# Reading side-chain swaps in a minibinder for a CopG family regulator

The target, a CopG family transcriptional regulator from Ignisphaera aggregans: MSKTRRCIGLDMDLAEELKNISKSRGMSIVGYMRKLLEEVIELEKFGYYVPEVLYEKRIELILSKLGFVYIPTELVEITVKPEEAEVIGEKIGKALAELGIDVVEFIERFALRNDLAIVQRSSLVLVPTSSVKKVLTHLLIGMAKTADIDVSSTGDVVIFRLKSKHTQII

The starting binder, 77 residues long: HKFSKEEKRRIFRRALILMMEIRKRRRRYRRGGYRYYRSEGYEEIESLLDALIAAEERGDELNDEAIAALANALKAQ

A model of the two together, with the target as the first chain:
């Protein structure tokens, strides 16, 4: 051993869970944590905030179970009407809520990841730039109905008034 | 009135799209999720959008002077 070690205190509940997880993987808790932390440090060096990355992966797995797929936009042929997209969105919002997902947070993250919107102060401002994005906007309008979001719409611009979070003015 | 209602909406939409593209290029994983830093070098556009978005939320007409300033700022791009 060419390195000194530090002790880090963990909540007993977390330590017990990590012990059980490590055992299920055929590893000691030290071996499991070492492997995990090496990956965490590598990702952080590339500028990724690992707790956020892990959250995003969890959501991706849930969406897969809800029927979301990845396809190139070039393969998408949209025949769904806005009203139909809103009905589908409402169903998905209800399913997310039943799974304990914060639907407001999901809507915000989904809109930002798909280049549908900007966040300005406490509002999510959706500006769809393609026919696919217009349908996705209506999907989100449907989801918003399950989350008590105030929706304002004029022409091509849709504004969701979000529940207050940290809003920084720079 | 220097701008029609349709012209105001077009200018407003153009500025929102520009801001989306700028923030897409500057997007980072951050604690707390979805906040983006306001766009350095675009402070006038950011301030005008704050006012116009607030007016839109209230159902107010988009201010002619703000739209004119926004149109001029967009031309400088």
């Amino acid at each position: 051993m060419s390195k000194t070690r530090r002790c880090i205190g963990l909540d007993m509940d977390l330590a017990e869970e990590l012990k059980n997880i490590s055992k299920s993987r055929g590893m000691s808790i030290v071996g499991y944590m070492r492997k995990l932390l090496e990956e965490v440090i590598e990702l952080e060096k590339f500028g990724y905030y690992v707790p956020e990355v892990l959250y995003e992966k969890r959501i991706e797995l849930i969406l897969s179970k809800l029927g979301f797929v990845y396809i190139p936009t070039e393969l998408v042929e949209i025949t769904v009407k806005p009203e139909e997209a809103e009905v589908i969105g409402e169903k998905i919002g209800k399913a997310l809520a039943e799974l304990g997902i914060d639907v407001v947070e999901f809507i915000e993250r989904f809109a930002l990841r798909n280049d549908l919107a900007i966040v300005q102060r406490s509002s999510l401002v959706l500006v769809p730039t393609s026919s696919v994005k217009k349908v996705l906007t209506h999907l989100l309008i449907g989801m918003a109905k399950t989350a008590d979001i105030d929706v304002s719409s004029t022409g091509d611009v849709v504004i969701f008034r979000l529940k207050s979070k940290h809003t920084q003015i720079i | 009135h220097k701008f029609s209602k349709e012209e105001k909406r077009r200018i407003f939409r153009r500025a929102l799209i520009l801001m989306m593209e700028i923030r897409k290029r500057r997007r980072r994983y951050r604690r707390g999720g979805y906040r983006y830093y306001r766009s350095e070098g675009y402070e006038e556009i950011e301030s005008l959008l704050d006012a116009l978005i607030a007016a839109e939320e209230r159902g107010d007409e988009l201010n002619d002077e703000a739209i004119a300033a926004l149109a001029n700022a967009l031309k400088a791009q």

The site centres on target strands carrying Ile118, Gln120, Val125, Val127, Val157 and Ile159, bordered by charged residues such as Asp115, Arg121 and Arg161. The binder meets it with two helices joined by a loop. Below, residues numbered above 100 are the target's, and the others are the binder's unless stated.

All structures and effects here come from computation, with no experimental measurement. Each step is compared with the working design, the best one up to that point.

## Leu16 to Trp, Met19 to Val and Lys24 to Tyr

How does the first helix take two new aromatic rings and a smaller residue between them?

The variant is predicted to bind worse and is set aside. Leu16 rests on Val125, Val127 and Val157, whereas Trp reaches toward Leu116, Ala117 and Ile118, and the binder shifts. Val19 keeps methionine's contact with Ile118, but Tyr24 loses the salt bridge to Asp115. Extra bulk and the missing charge may both contribute.

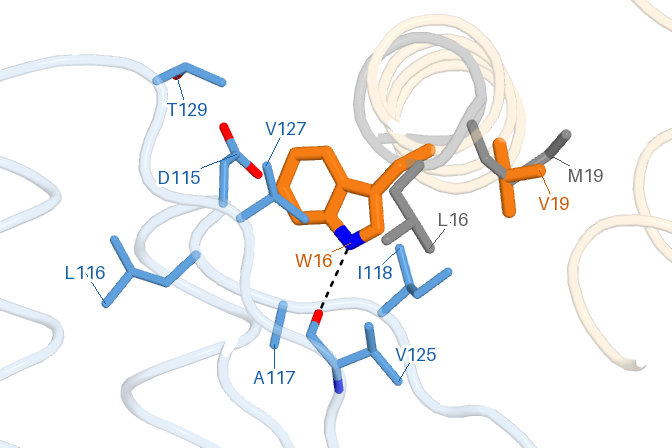
Leu16 to Trp and Met19 to Val near Ile118, Val125 and Val127, with old side chains gray, new ones orange and target residues blue. Dashes in these pictures mark polar contacts in a single prediction; some don't hold up in repeat predictions, and the text doesn't count them.

## Arg23 to Glu, Tyr34 to Ala and Ile53 to Val

What follows from reversing a first-helix charge while trimming the loop and second helix?

These swaps are predicted to be damaging. Arg23 lies against Ile118 and hydrogen-bonds to Gln120 and the Val119 backbone. Glutamate, shorter and unable to donate those bonds, loses all of this, making it the likeliest cause. Tyr34 has only glancing contacts to lose, and Val53 keeps isoleucine's partners despite a shifted pose.

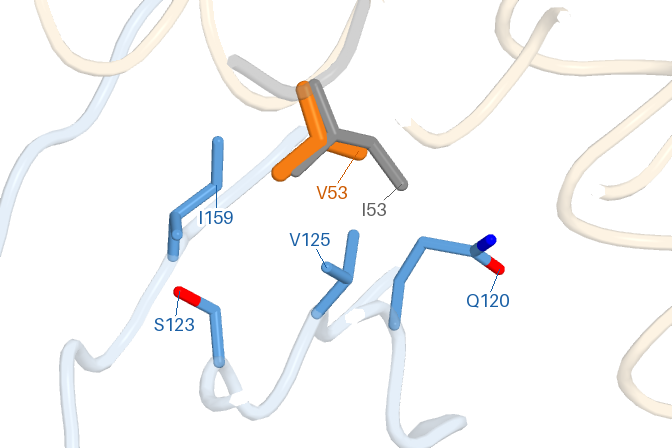
Ile53 to Val beside Gln120, Val125 and Ile159.

## Leu16 to Gly, Ile53 to Leu and Glu57 to Asp

Can the binder absorb one removed side chain and two conservative replacements?

It is predicted to bind far worse. No reliable pose emerges, so the new contacts cannot be read. Glycine removes Leu16's hydrophobic surface and tends to destabilize helices, but the two second-helix swaps may share the blame.

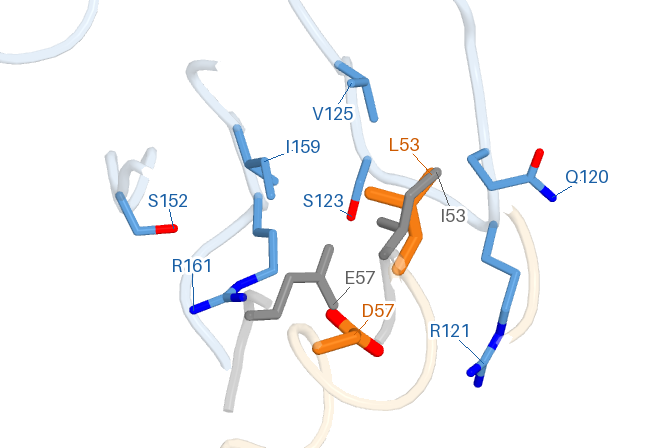
Ile53 to Leu and Glu57 to Asp with Gln120, Val125, Ile159 and Arg161.

## Ile17 to Tyr and Arg35 to Leu

What happens with a ring in the first helix and one less charge in the loop?

The pair is predicted to be very damaging. Tyr17 still meets Val127 and Thr129, but the binder moves, and Arg13 loses both Val127 and its hydrogen bond to the Pro128 backbone. Position 35 has no lasting contact either way, so crowding by the ring is the more plausible explanation.

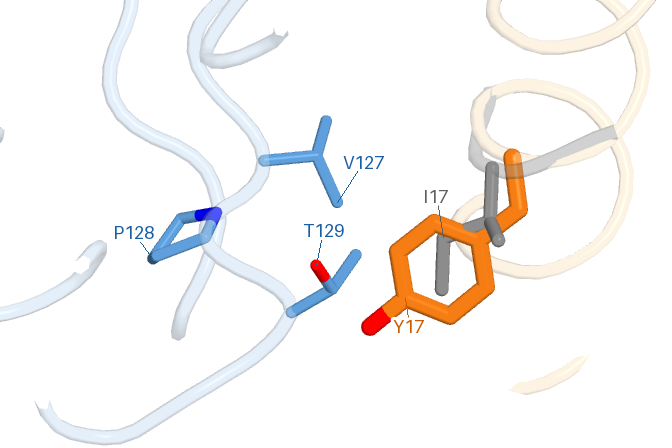
Ile17 to Tyr next to Val127, Pro128 and Thr129.

## Arg13 to Tyr, Arg23 to Glu and Tyr34 to Phe

How does the design fare with two first-helix arginines replaced and a loop hydroxyl removed?

Binding is predicted to be much worse. Tyr13 keeps the Pro128 bond and adds Val157, but cannot form arginine's salt bridge to Asp156. Glu23 again forfeits its hydrogen bonds, Phe34 has no stable partner, and the pose moves. The two arginine losses probably compound each other.

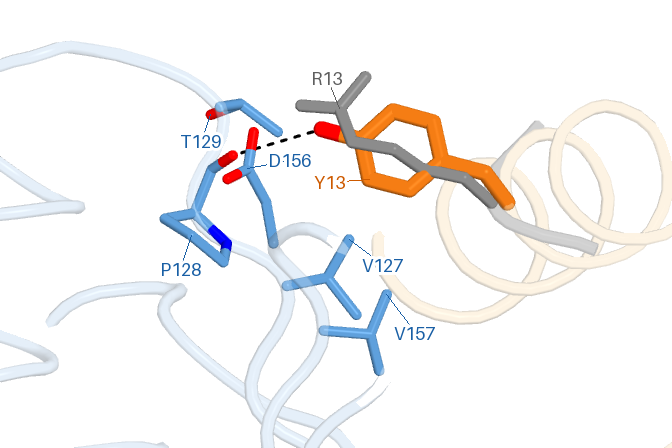
Arg13 to Tyr among Val127, Pro128, Asp156 and Val157.

## Arg9 to Glu, Ile22 to Val and Glu57 to Ile

What comes of a charge reversal and a trim in the first helix, plus a hydrophobic residue in the second?

The combination is predicted to be advantageous and becomes the working design. Glu9 hydrogen-bonds to Thr154, where arginine had no regular partner, and Phe12 also settles on Thr154. Ile57 gives up glutamate's bonds to Ser123 and Arg161 but stays against Ile159, a natural hydrophobic match. Position 22 remains off the interface. The gain comes despite losing the Arg13–Asp156 salt bridge, and no single swap can claim it.

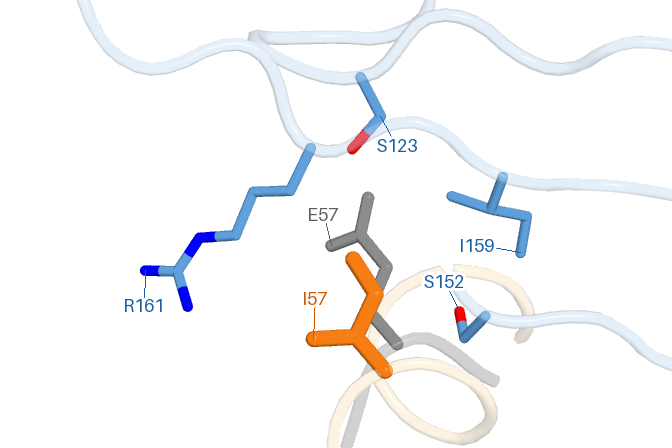
Glu57 to Ile near Ser123, Ile159 and Arg161.

## Lys24 to Ile, Arg27 to Lys and Gly33 to Asn

What is the effect of altering two basic first-helix residues and a loop glycine?

This variant is predicted to bind worse. Lys24 and Arg27 both form salt bridges with Asp115. Ile24 merely leans on it, and the shorter Lys27 only brushes Leu112 and Arg113. Asn33 stays clear of the target. A new Arg35–Glu108 pairing apparently cannot make up for the lost bridges.

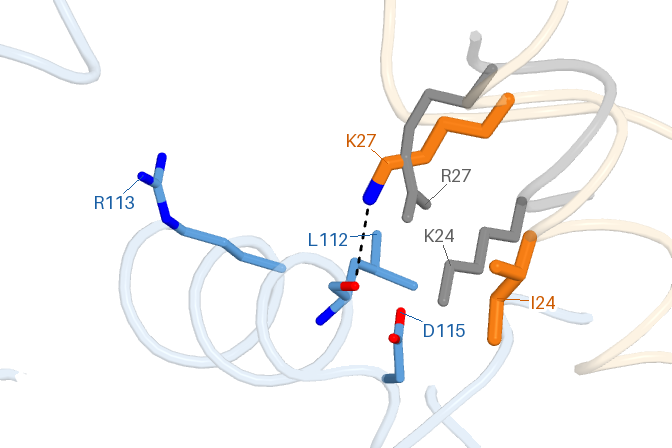
Lys24 to Ile and Arg27 to Lys with Leu112, Arg113 and Asp115.

## Met19 to Leu and Arg23 to Trp

How do two hydrophobic replacements one helical turn apart perform?

They are predicted to be severely damaging. Leu19 sits more firmly on Ile118, and Trp23 covers Ile118 and Val119, but arginine's hydrogen bonds to Val119 and Gln120 disappear. As with glutamate, the inference is that those bonds matter, and added packing seems a poor substitute.

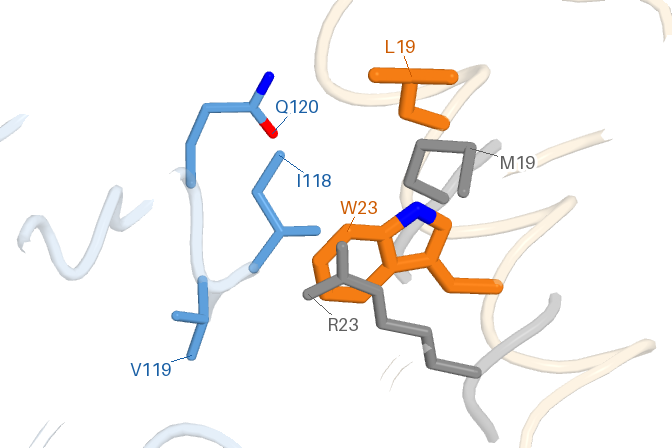
Met19 to Leu and Arg23 to Trp against Ile118, Val119 and Gln120.

## Glu40 to Ala and Glu56 to Val

What does removing acids from the loop and second helix do?

The design is predicted to bind better, and both swaps are carried forward. Val56 keeps glutamate's contacts with Thr154 and Ile159 and adds Ser152 and Ser153, while Phe12 gains Val157. A compact, uncharged side chain probably fits this strand surface more comfortably. Position 40 makes no persistent contact, though an indirect contribution remains possible.

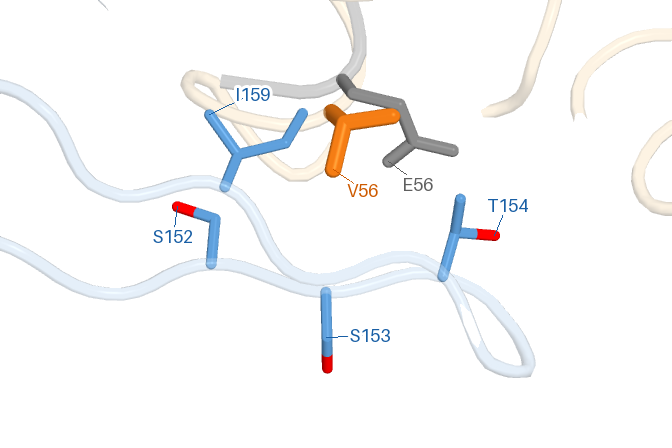
Glu56 to Val beside Ser152, Ser153, Thr154 and Ile159.

## His1 to Gln and Tyr37 to Pro

Does changing the first residue and putting proline in the loop make a difference?

The swaps are predicted to be tolerated, with essentially no change, so the working design stays. Neither position holds onto the target before or after, which probably explains the indifference.

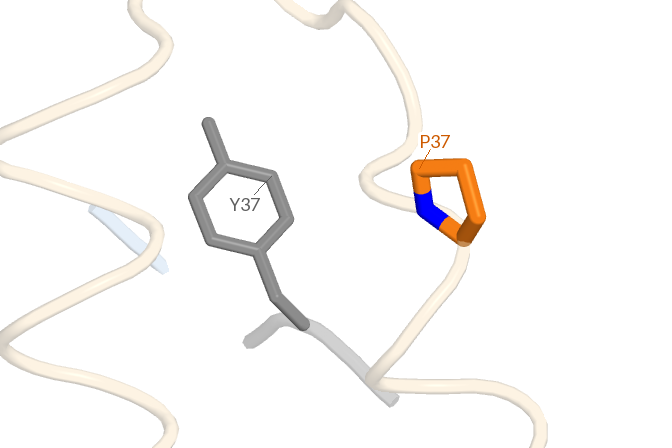
Tyr37 to Pro, with the old binder overlaid on the new pose and no target residue near enough to show.

## Ile53 to Val and Leu62 to Met

What happens when the second-helix trim is paired with a methionine in the following loop?

This pair is predicted to be tolerated but brings no gain and is not kept. Val53 preserves packing on Gln120, Val125 and Ile159 and adds Arg121, while Met62 only grazes Thr154. Nearby, Asp50 trades its Arg121 salt bridge for a backbone hydrogen bond. Valine's acceptability here suggests that the earlier loss involving it came from the accompanying swaps.

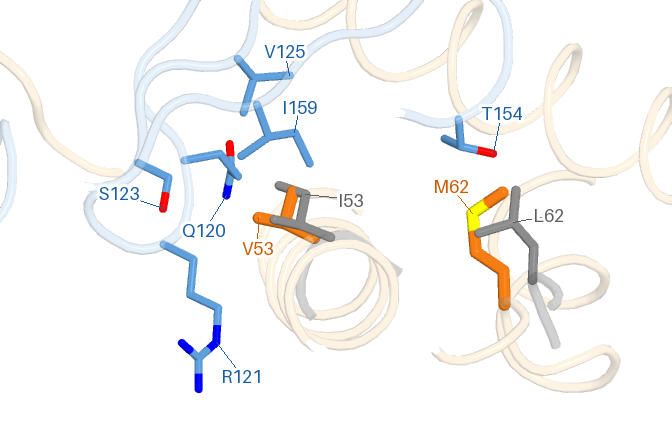
Ile53 to Val and Leu62 to Met with Gln120, Arg121, Val125, Thr154 and Ile159.

## Glu9 to His, Arg13 to Leu and Arg30 to Asn

How does the binder respond to replacing two first-helix charges and one in the loop?

It is predicted to bind worse. Leu13 loses the Pro128 hydrogen bond and hardly reaches Val127 or Val157. His9 bonds to the backbones of Thr154 and Asp156, replacing glutamate's bonds to the Thr154 side chain and Gly155 backbone. Asn30 loses only a faint touch on the target's Gly47, so the helix swaps look more responsible.

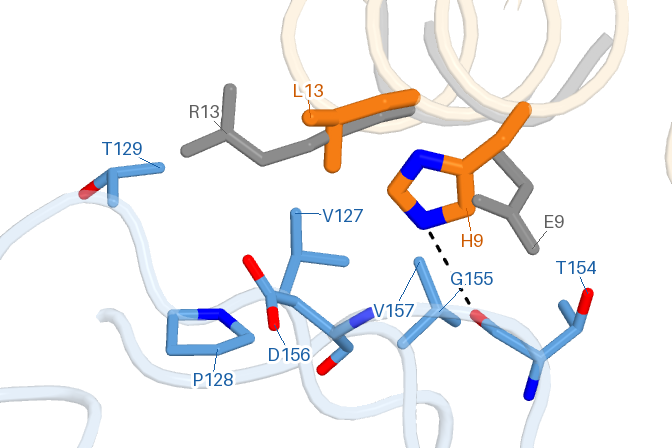
Glu9 to His and Arg13 to Leu near Val127, Pro128, Thr154 and Val157.

## Arg13 to Met, Leu16 to Met and Glu46 to Gln

What do two flexible first-helix methionines and a second-helix amide achieve?

Together they are predicted to be highly damaging. Met13 touches Pro128 but its side chain cannot donate a hydrogen bond. Met16 exchanges Val157 for Ile118, and Gln46 loses glutamate's bond to Gln120. Glu9 also loses its bond to the Thr154 side chain, so the cost may be spread across the interface.

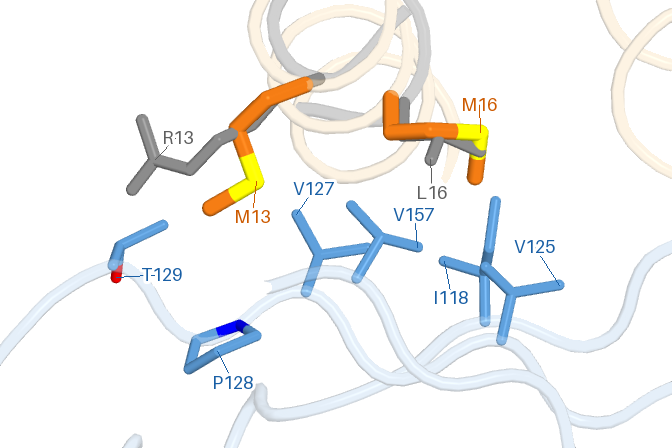
Arg13 to Met and Leu16 to Met among Ile118, Val125, Val127, Pro128 and Val157.

## Leu16 to Ala and Ile53 to Lys

What results from shrinking a first-helix side chain and charging one in the second?

Binding is predicted to be far worse. Ala16 scarcely reaches the surface that leucine covers. Lys53 hydrogen-bonds to Ser123 and the Gln120 backbone but leaves Val125, and Arg27 loses Asp115. The new polar bonds seem unable to repay the lost hydrophobic packing.

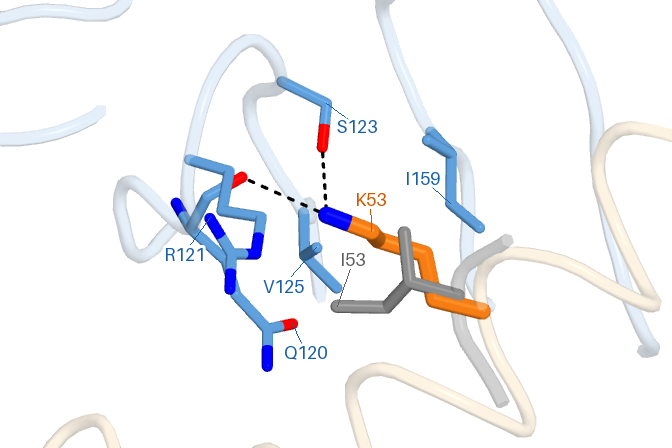
Ile53 to Lys with Gln120, Ser123, Val125 and Ile159.

## Glu9 to Asp and Phe12 to Arg

How does the start of the first helix handle a shorter acid and a new positive charge?

The variant is predicted to bind much worse, and no dependable pose is found. In the working design, Glu9 bonds to Thr154 and Gly155, while Phe12 lies on Thr154 and Val157. Aspartate may fall short, and arginine may suit that nonpolar contact poorly, but neither idea can be checked.

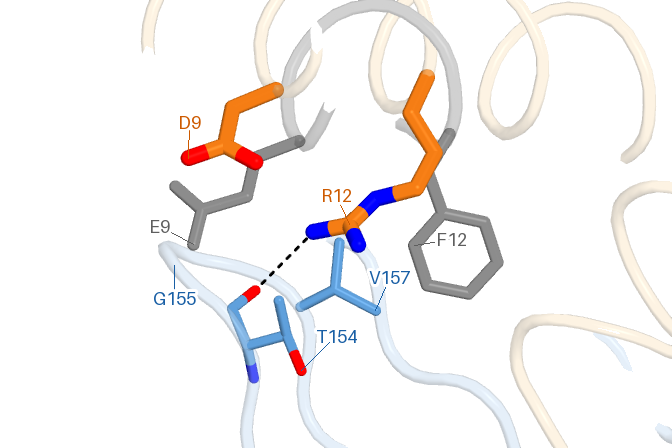
Glu9 to Asp and Phe12 to Arg near Thr154, Gly155 and Val157.

## Glu9 to Gln and Leu16 to Phe

What about an amide and an aromatic ring in the first helix?

These swaps are predicted to be damaging and are dropped. Gln9, like histidine, switches to the backbones of Thr154 and Asp156. Phe16, like tryptophan, turns toward Ala117, Ile118 and Leu126, leaving Val125 and Val157. Leucine's shape appears to suit this spot, although no step changes it alone.

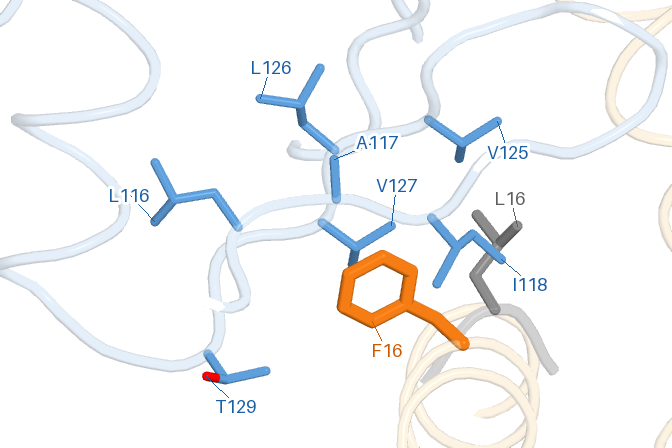
Leu16 to Phe beside Ala117, Ile118, Val125, Leu126 and Val127.

## What this target wants from a binder

The best design carries Arg9 to Glu, Ile22 to Val, Glu40 to Ala, Glu56 to Val and Glu57 to Ile. It is predicted to bind far better than the start, with a confidently modelled interface.

Its sequence is: HKFSKEEKERIFRRALILMMEVRKRRRRYRRGGYRYYRSAGYEEIESLLDALIAAVIRGDELNDEAIAALANALKAQ

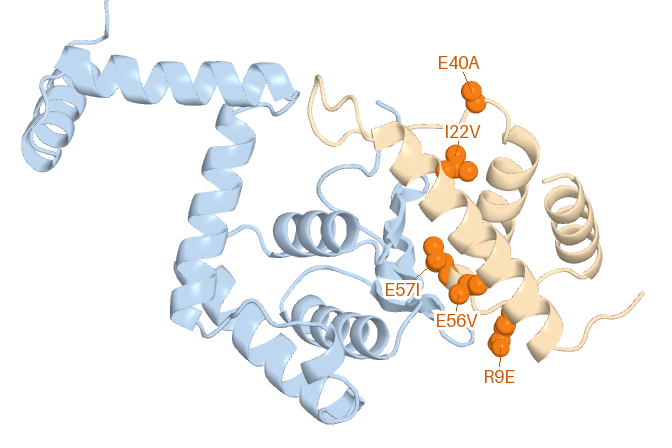
The final complex, with the target pale blue, the binder pale orange and side chains that differ from the start as orange spheres.

Because the swaps come in groups, each position's role is an inference. The predictions favor a closely fitted hydrophobic centre: Phe12 on Thr154 and Val157, Leu16 on Val125, Val127 and Val157, and Ile17 and Met20 on Val127. On the second helix, they favor branched nonpolar residues around Ile159, with Ile or Val at 53, Val at 56 and Ile at 57.

Around that centre, the predictions favor specific polar partners: Glu9 for Thr154 and Gly155, Arg13 for the Pro128 backbone, Arg23 for Val119 and Gln120, Lys24 and Arg27 for Asp115, and Glu46 and Asp50 for Gln120. They disfavor rings at 16 or 17, very small residues at 16, positive charge at 12 or 53, and exchanging those polar partners for extra packing.